Scientist: The target is a bacterial DUF6527 family protein: MATTLKPKLQFQHVFTTTIPSKLENNTLYISIPYNTVLHKCACGCGEEVSTPLSPTDWKLTYNGESVTLYPSIGNWSYKCRSHYWIREDRIEWADDWSEKQIIESRKLDEQIKKQHRADAENKITIEKNQKKKGLKQFLKDLFK

The starting minibinder is: QRRYRRRRAPVILQEIIAKASPEETLELIRLVRLARREGTEKYEPEYRAIRERIGLEPSLEALFAPVQ

Here is the predicted structure of the unmutated complex.
Amino acid sequence: MATTLKPKLQFQHVFTTTIPSKLENNTLYISIPYNTVLHKCACGCGEEVSTPLSPTDWKLTYNGESVTLYPSIGNWSYKCRSHYWIREDRIEWADDWSEKQIIESRKLDEQIKKQHRADAENKITIEKNQKKKGLKQFLKDLFK
Amino acid sequence: QRRYRRRRAPVILQEIIAKASPEETLELIRLVRLARREGTEKYEPEYRAIRERIGLEPSLEALFAPVQ
Repeated sequence: MATTLKPKLQFQHVFTTTIPSKLENNTLYISIPYNTVLHKCACGCGEEVSTPLSPTDWKLTYNGESVTLYPSIGNWSYKCRSHYWIREDRIEWADDWSEKQIIESRKLDEQIKKQHRADAENKITIEKNQKKKGLKQFLKDLFK
Repeated sequence: QRRYRRRRAPVILQEIIAKASPEETLELIRLVRLARREGTEKYEPEYRAIRERIGLEPSLEALFAPVQ
């Protein structure tokens, strides 16, 4: 049964009325007043992702221990173009993206081992950041 | 315990958020978390008080009953 834990990336979830100015990696910020979830892209690129919670957008469920978002999250406007589900606080990569991620992660691992592995937070390759500043500022203005 | 871990009925937070104030939503979330860890009986009275005010149907015990 340990093999059912193949997804390696686990998030924490935080139910909150305010969003911090700096998001921590691997954390889902569930904003109660604004019905949205914010997180930094699971691929490690540093982009901030917002998933509105509405009957026509994302459905959030909680079982007393973990949260699940449905449907999947496709970050196609970002360079990483990551695609995943968040199920019970874990990232489940979409099939086509998870194969690409595995290949790139192995290439990155080789590069990191040549230099050194001082930055554990960069195990997952981070490509480029876009819209991060604008979105974060927009959400801050809404929460004020 | 060798039994497959009891399936926990998920709470659909959109329905709670639509009916409850932010403060009530956070309190319900806290109660669900505590009930999962410590058992439903201890927290049922507080949960019921909020549930009845906002018209939420499932009791804590129902939320943690086996899922069909």

Colleague: All structures and outcomes here are computed predictions, untested by experiment.

Scientist: The first trial edits the binder from R to V at position 8 and R to I at 36. Would it bind better or worse?

Colleague: Worse than the start, by prediction. Both arginines form salt bridges with target E65, whereas V8 only rests against target N63, and I36 against G64 and E65. Binder R6 picks up a bridge to E65, apparently without compensating. Neither edit can be blamed individually.

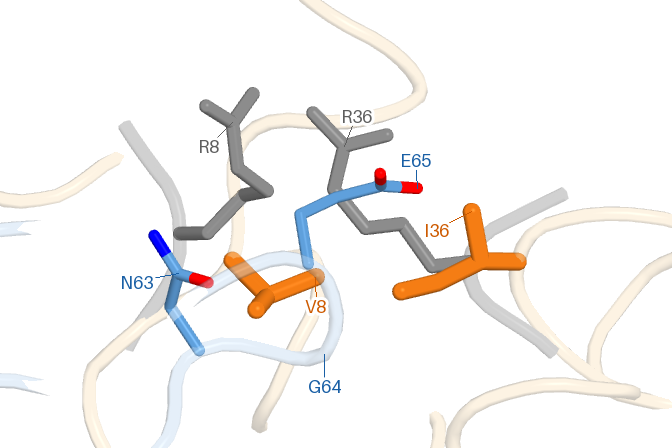
R to I at 36 and R to V at 8 by target N63, G64 and E65, with old side chains gray, new ones orange and target residues blue. The close-ups each come from a single predicted structure, whose polar contacts are dashed; the text counts only contacts that most of the models share.

Scientist: Would R to L at position 33 outcompete the incumbent, still the starting design?

Colleague: No, it is predicted to lose, and has no reliable pose. R33, in the binder's second helix, hydrogen-bonds to target Y62. Leucine's side chain cannot, which may explain the loss.

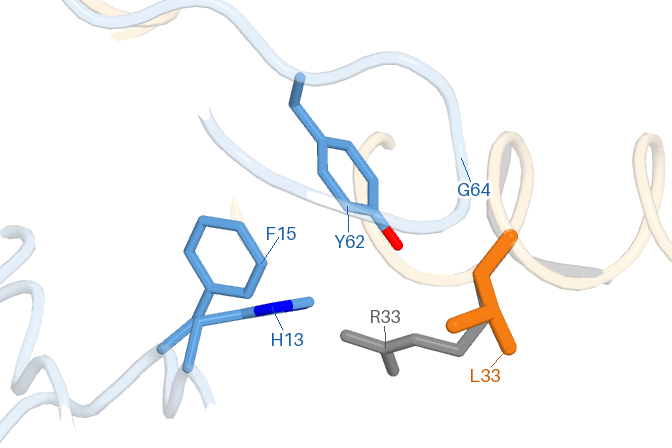
R to L at 33, overlaid on the earlier pose, with target H13, F15, Y62 and G64.

Scientist: Take I to F at position 12, L to F at 13, Q to Y at 14 and R to Q at 33. Is that a poorer binder?

Colleague: Yes, a poorer one in the predictions, with uncertain placement. In the incumbent, I12 and Q14 lie against target K59, and L13 against F15, L60 and Y62. Three aromatic rings might crowd this stretch, but R33 is lost too.

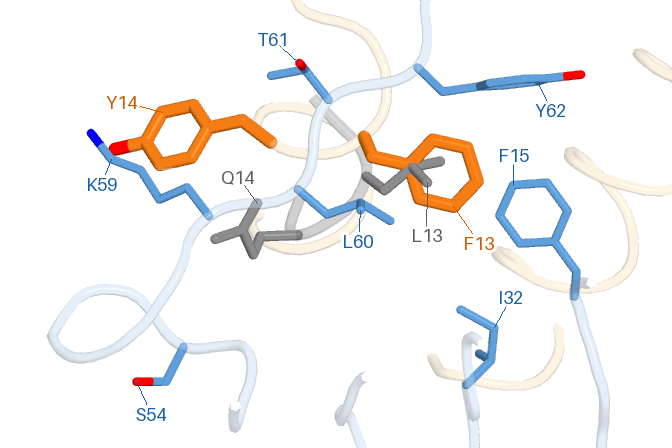
L to F at 13 and Q to Y at 14, with target F15, I32, K59, L60 and Y62.

Scientist: Would L to D at position 13 with L to Y at 63 bind better or worse?

Colleague: Better, as modelled, so it becomes the incumbent. D13 gives up leucine's packing and backbone hydrogen bond, and only grazes target L60. Meanwhile, the backbone bond to target Y62 passes from binder V11 to I12, which also packs against that tyrosine. The loop may sit better in this shifted register. Binder position 63 makes no lasting contact either way, though its edit could still contribute.

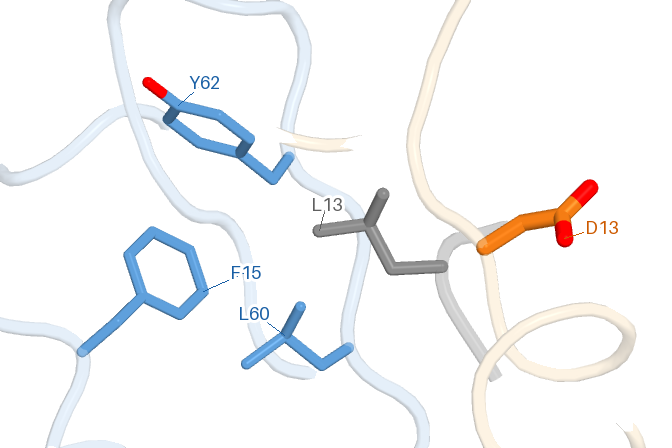
L to D at 13, with target F15, L60 and Y62.

Scientist: Would I to S at position 12 outcompete this incumbent?

Colleague: No, it is predicted to lose heavily, and cannot be placed with confidence. Serine could still make the backbone bond to target Y62, so isoleucine's hydrophobic bulk is probably what holds the loop there.

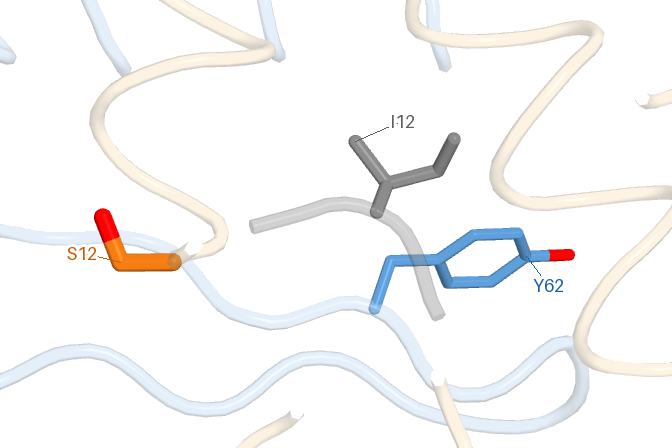
I to S at 12, overlaid on the earlier pose, with target Y62.

Scientist: Is L to A at position 56 a poorer binder?

Colleague: No, it is predicted to be better, and is carried forward. Neither residue at this loop position keeps contact with the target, and binder Q14 even loses a hydrogen bond to target L60's backbone. The contacts don't explain the gain.

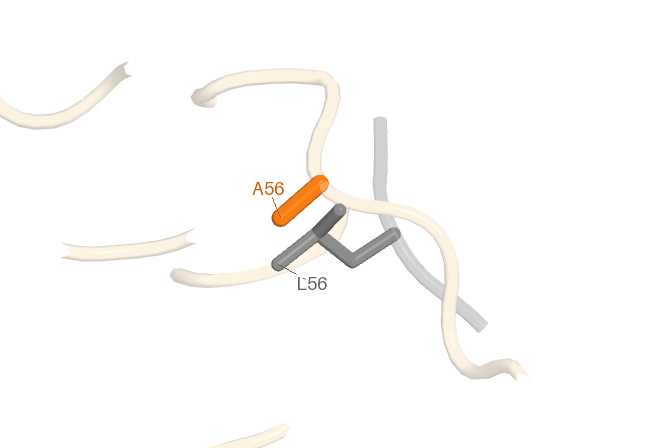
L to A at 56, with no target residue near enough to draw.

Scientist: Next come I to D at position 12, I to M at 29, V to A at 32 and R to Y at 33. Better or worse?

Colleague: Far worse than the incumbent, by prediction. The pose shifts, and D12 leaves target Y62 for K59. M29 reaches target I32 and Y62 as well as F15, but A32 and Y33 scarcely meet the target. Loosening the hold around Y62 probably outweighs the new contacts.

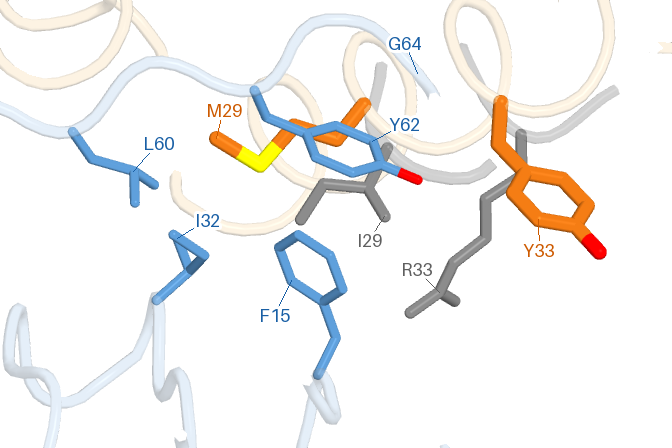
R to Y at 33 and I to M at 29, the old binder overlaid on the new pose, with target F15, I32, L60, Y62 and G64.

Scientist: Would D to T at position 13 outcompete the incumbent?

Colleague: Plausibly not; the predictions have them evenly matched, so D13 stays. Threonine, like aspartate, just brushes target L60, and binder Q14 gains hydrogen bonds to L60 without evident benefit. Position 13 seems not to need its charge.

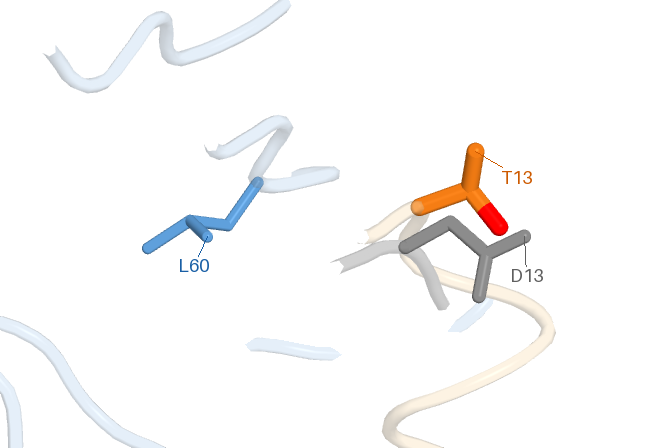
D to T at 13, with target L60.

Scientist: Is V to I at position 32 a poorer binder?

Colleague: Yes, a far poorer one, as computed. Both residues pack from the second helix against target Y62 and N63, so the contacts give no explanation. Possibly the fit is too snug for an extra carbon.

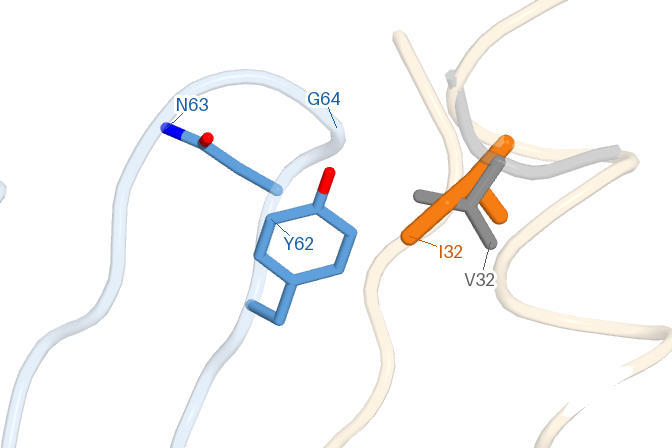
V to I at 32, with target Y62, N63 and G64.

Scientist: Would R to Y at position 6, I to T at 12, P to F at 22 and R to G at 33 bind better or worse?

Colleague: The prediction is far worse, with no dependable pose. Binder R6 and P22 have little contact to lose, but I12 and R33 both hold target Y62. Replacing those two is the likeliest cause, since each has proved sensitive alone.

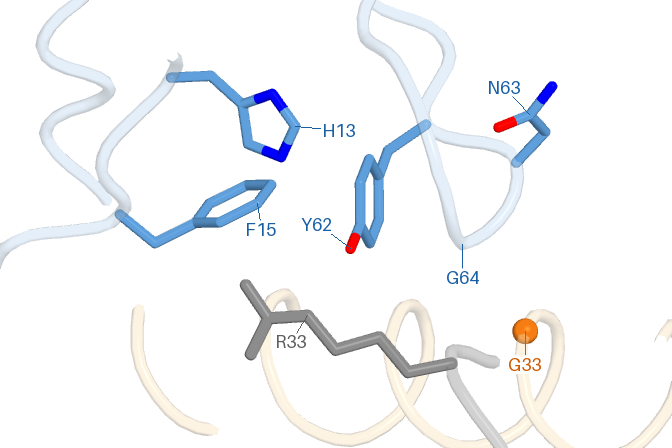
R to G at 33, overlaid on the earlier pose, with target H13, F15, Y62, N63 and G64.

Scientist: Would D to T at position 13, Q to A at 14, S to V at 59 and L to M at 60 outcompete the incumbent?

Colleague: Plausibly not; they are predicted to be level, and the incumbent stays. Q14 lies against target S54, whereas A14 meets L53 and forms a backbone hydrogen bond with target L60, which needs no long side chain. T13 remains marginal, and binder positions 59 and 60 make no steady contact.

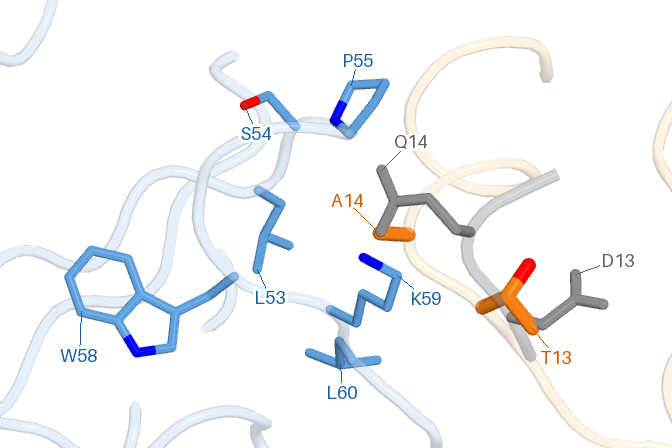
Q to A at 14 and D to T at 13, with target L53, S54, P55, K59 and L60.

Scientist: Is D to E at position 13 with R to F at 36 a poorer binder?

Colleague: No, an equivalent one by prediction, and it isn't adopted. E13 still only skims target L60. F36 gives up the salt bridge to target E65 but lies across N63, G64 and E65, so broad packing may substitute for the charge pair.

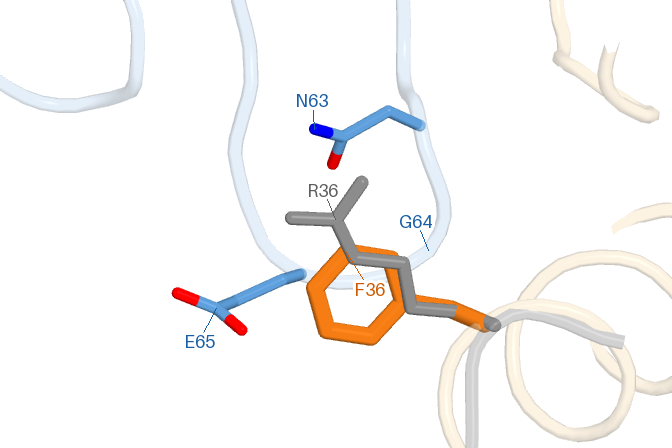
R to F at 36, with target N63, G64 and E65.

Scientist: Would V to A at position 11 bind better or worse?

Colleague: Neither; it is modelled as about the same, and V11 stays. Valine packs against target N63, while alanine hardly reaches it or Y62. That contact apparently contributes little.

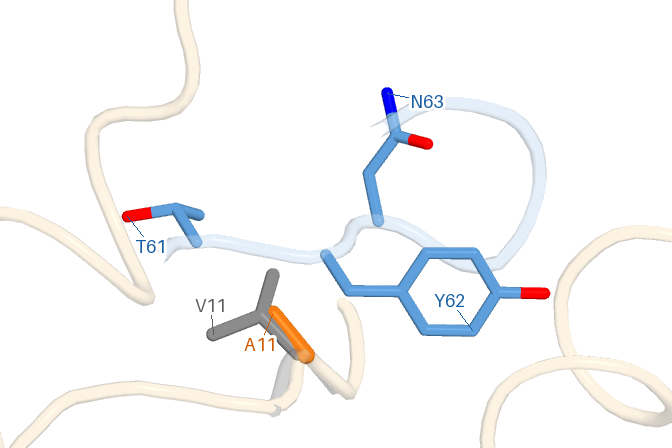
V to A at 11, with target T61, Y62 and N63.

Scientist: Would I to R at position 12 with D to S at 13 outcompete the incumbent?

Colleague: No, it is expected to lose by a wide margin, and its pose is unresolved. Position 13 has tolerated other edits, so suspicion falls on a long, charged arginine replacing I12 against target Y62.

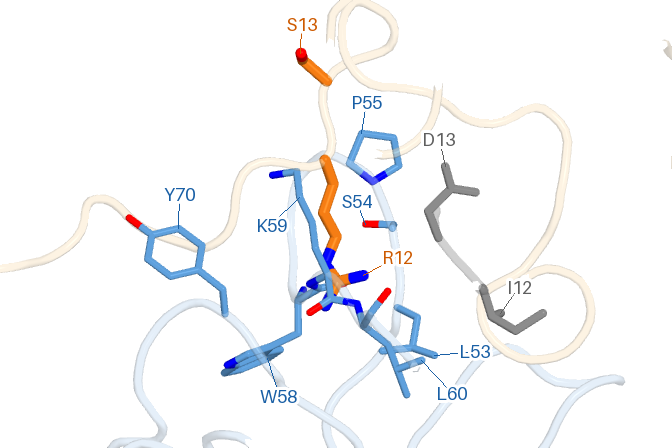
I to R at 12 and D to S at 13, overlaid on the earlier pose, with target L53, W58, K59, L60 and Y70.

Scientist: Take V to L at position 11, I to T at 12, I to K at 29 and R to D at 33. Is that a poorer binder?

Colleague: Yes, far poorer in the predictions, again without a trustworthy pose. Binder I29, which covers target F15, becomes charged, while I12 and R33 are both taken from target Y62. These aromatic residues probably lose their partners, though no single edit is isolated.

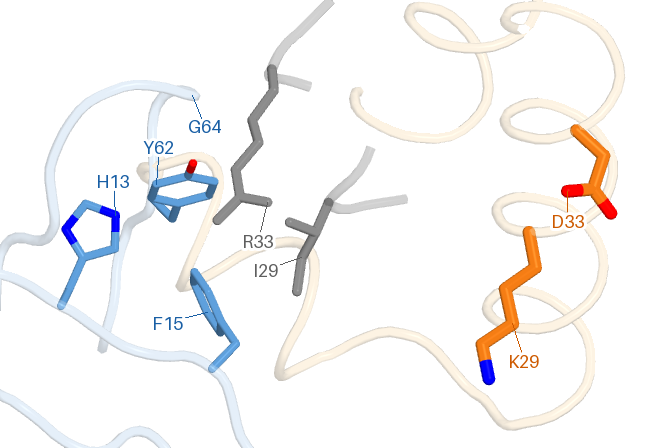
R to D at 33 and I to K at 29, overlaid on the earlier pose, with target H13, F15, Y62 and G64.

Scientist: Would R to L at position 51, E to P at 57, S to V at 59 and L to M at 60 bind better or worse?

Colleague: Better, by prediction, making it the incumbent. None of these positions steadily touches the target, before or after. Binder Q14 gains packing on target L53 and hydrogen bonds to L60, but similar gains brought nothing earlier. Proline might stiffen the binder's loop, though the credit belongs to the group.

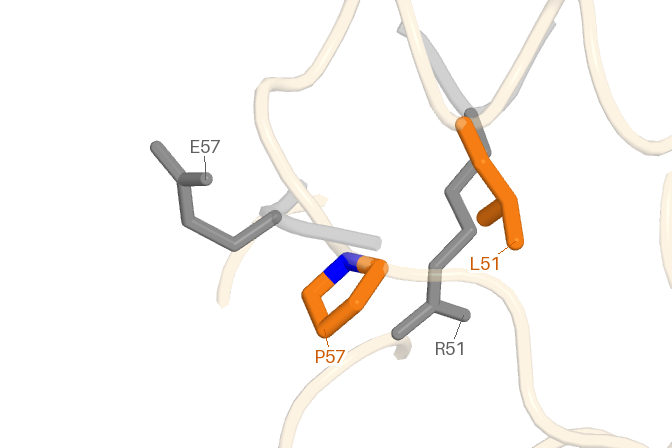
R to L at 51 and E to P at 57, with no target residue near enough to draw.

Scientist: Which design is best overall?

Colleague: That last one, predicted to bind far better than the start, with a confidently modelled interface. It carries D13, L51, A56, P57, V59, M60 and Y63: QRRYRRRRAPVIDQEIIAKASPEETLELIRLVRLARREGTEKYEPEYRAILERIGAPPVMEAYFAPVQ

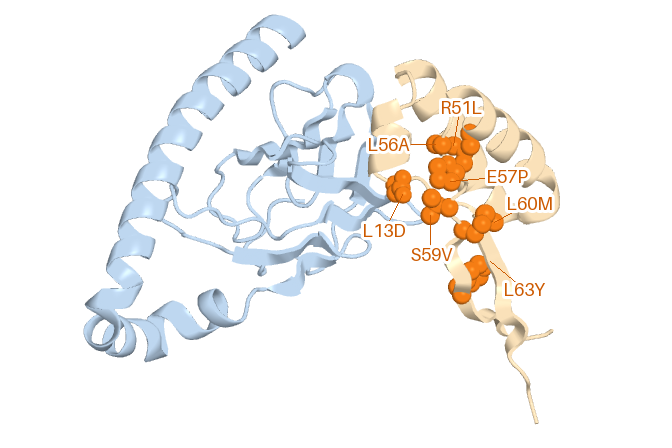
The final complex, with the target pale blue, the binder pale orange and side chains that differ from the start as orange spheres.

Scientist: What does this target want from a binder?

Colleague: The predictions favor surrounding target Y62. That means hydrophobic isoleucine at binder position 12, with its backbone hydrogen bond, compact valine at 32 and hydrogen-bonding arginine at 33. Isoleucine at 29 covers target F15 and Y62, though it is never varied alone. Binder Q14 adds backbone pairing with target L60, and R36 bridges to E65, although variants carrying A14 or F36 hold level.

Position 11 accepts alanine, and 13 accepts aspartate, threonine or glutamate. Edits away from the interface can help too. The predictions argue against polar or charged residues at 12, extra bulk at 32 and replacing R33.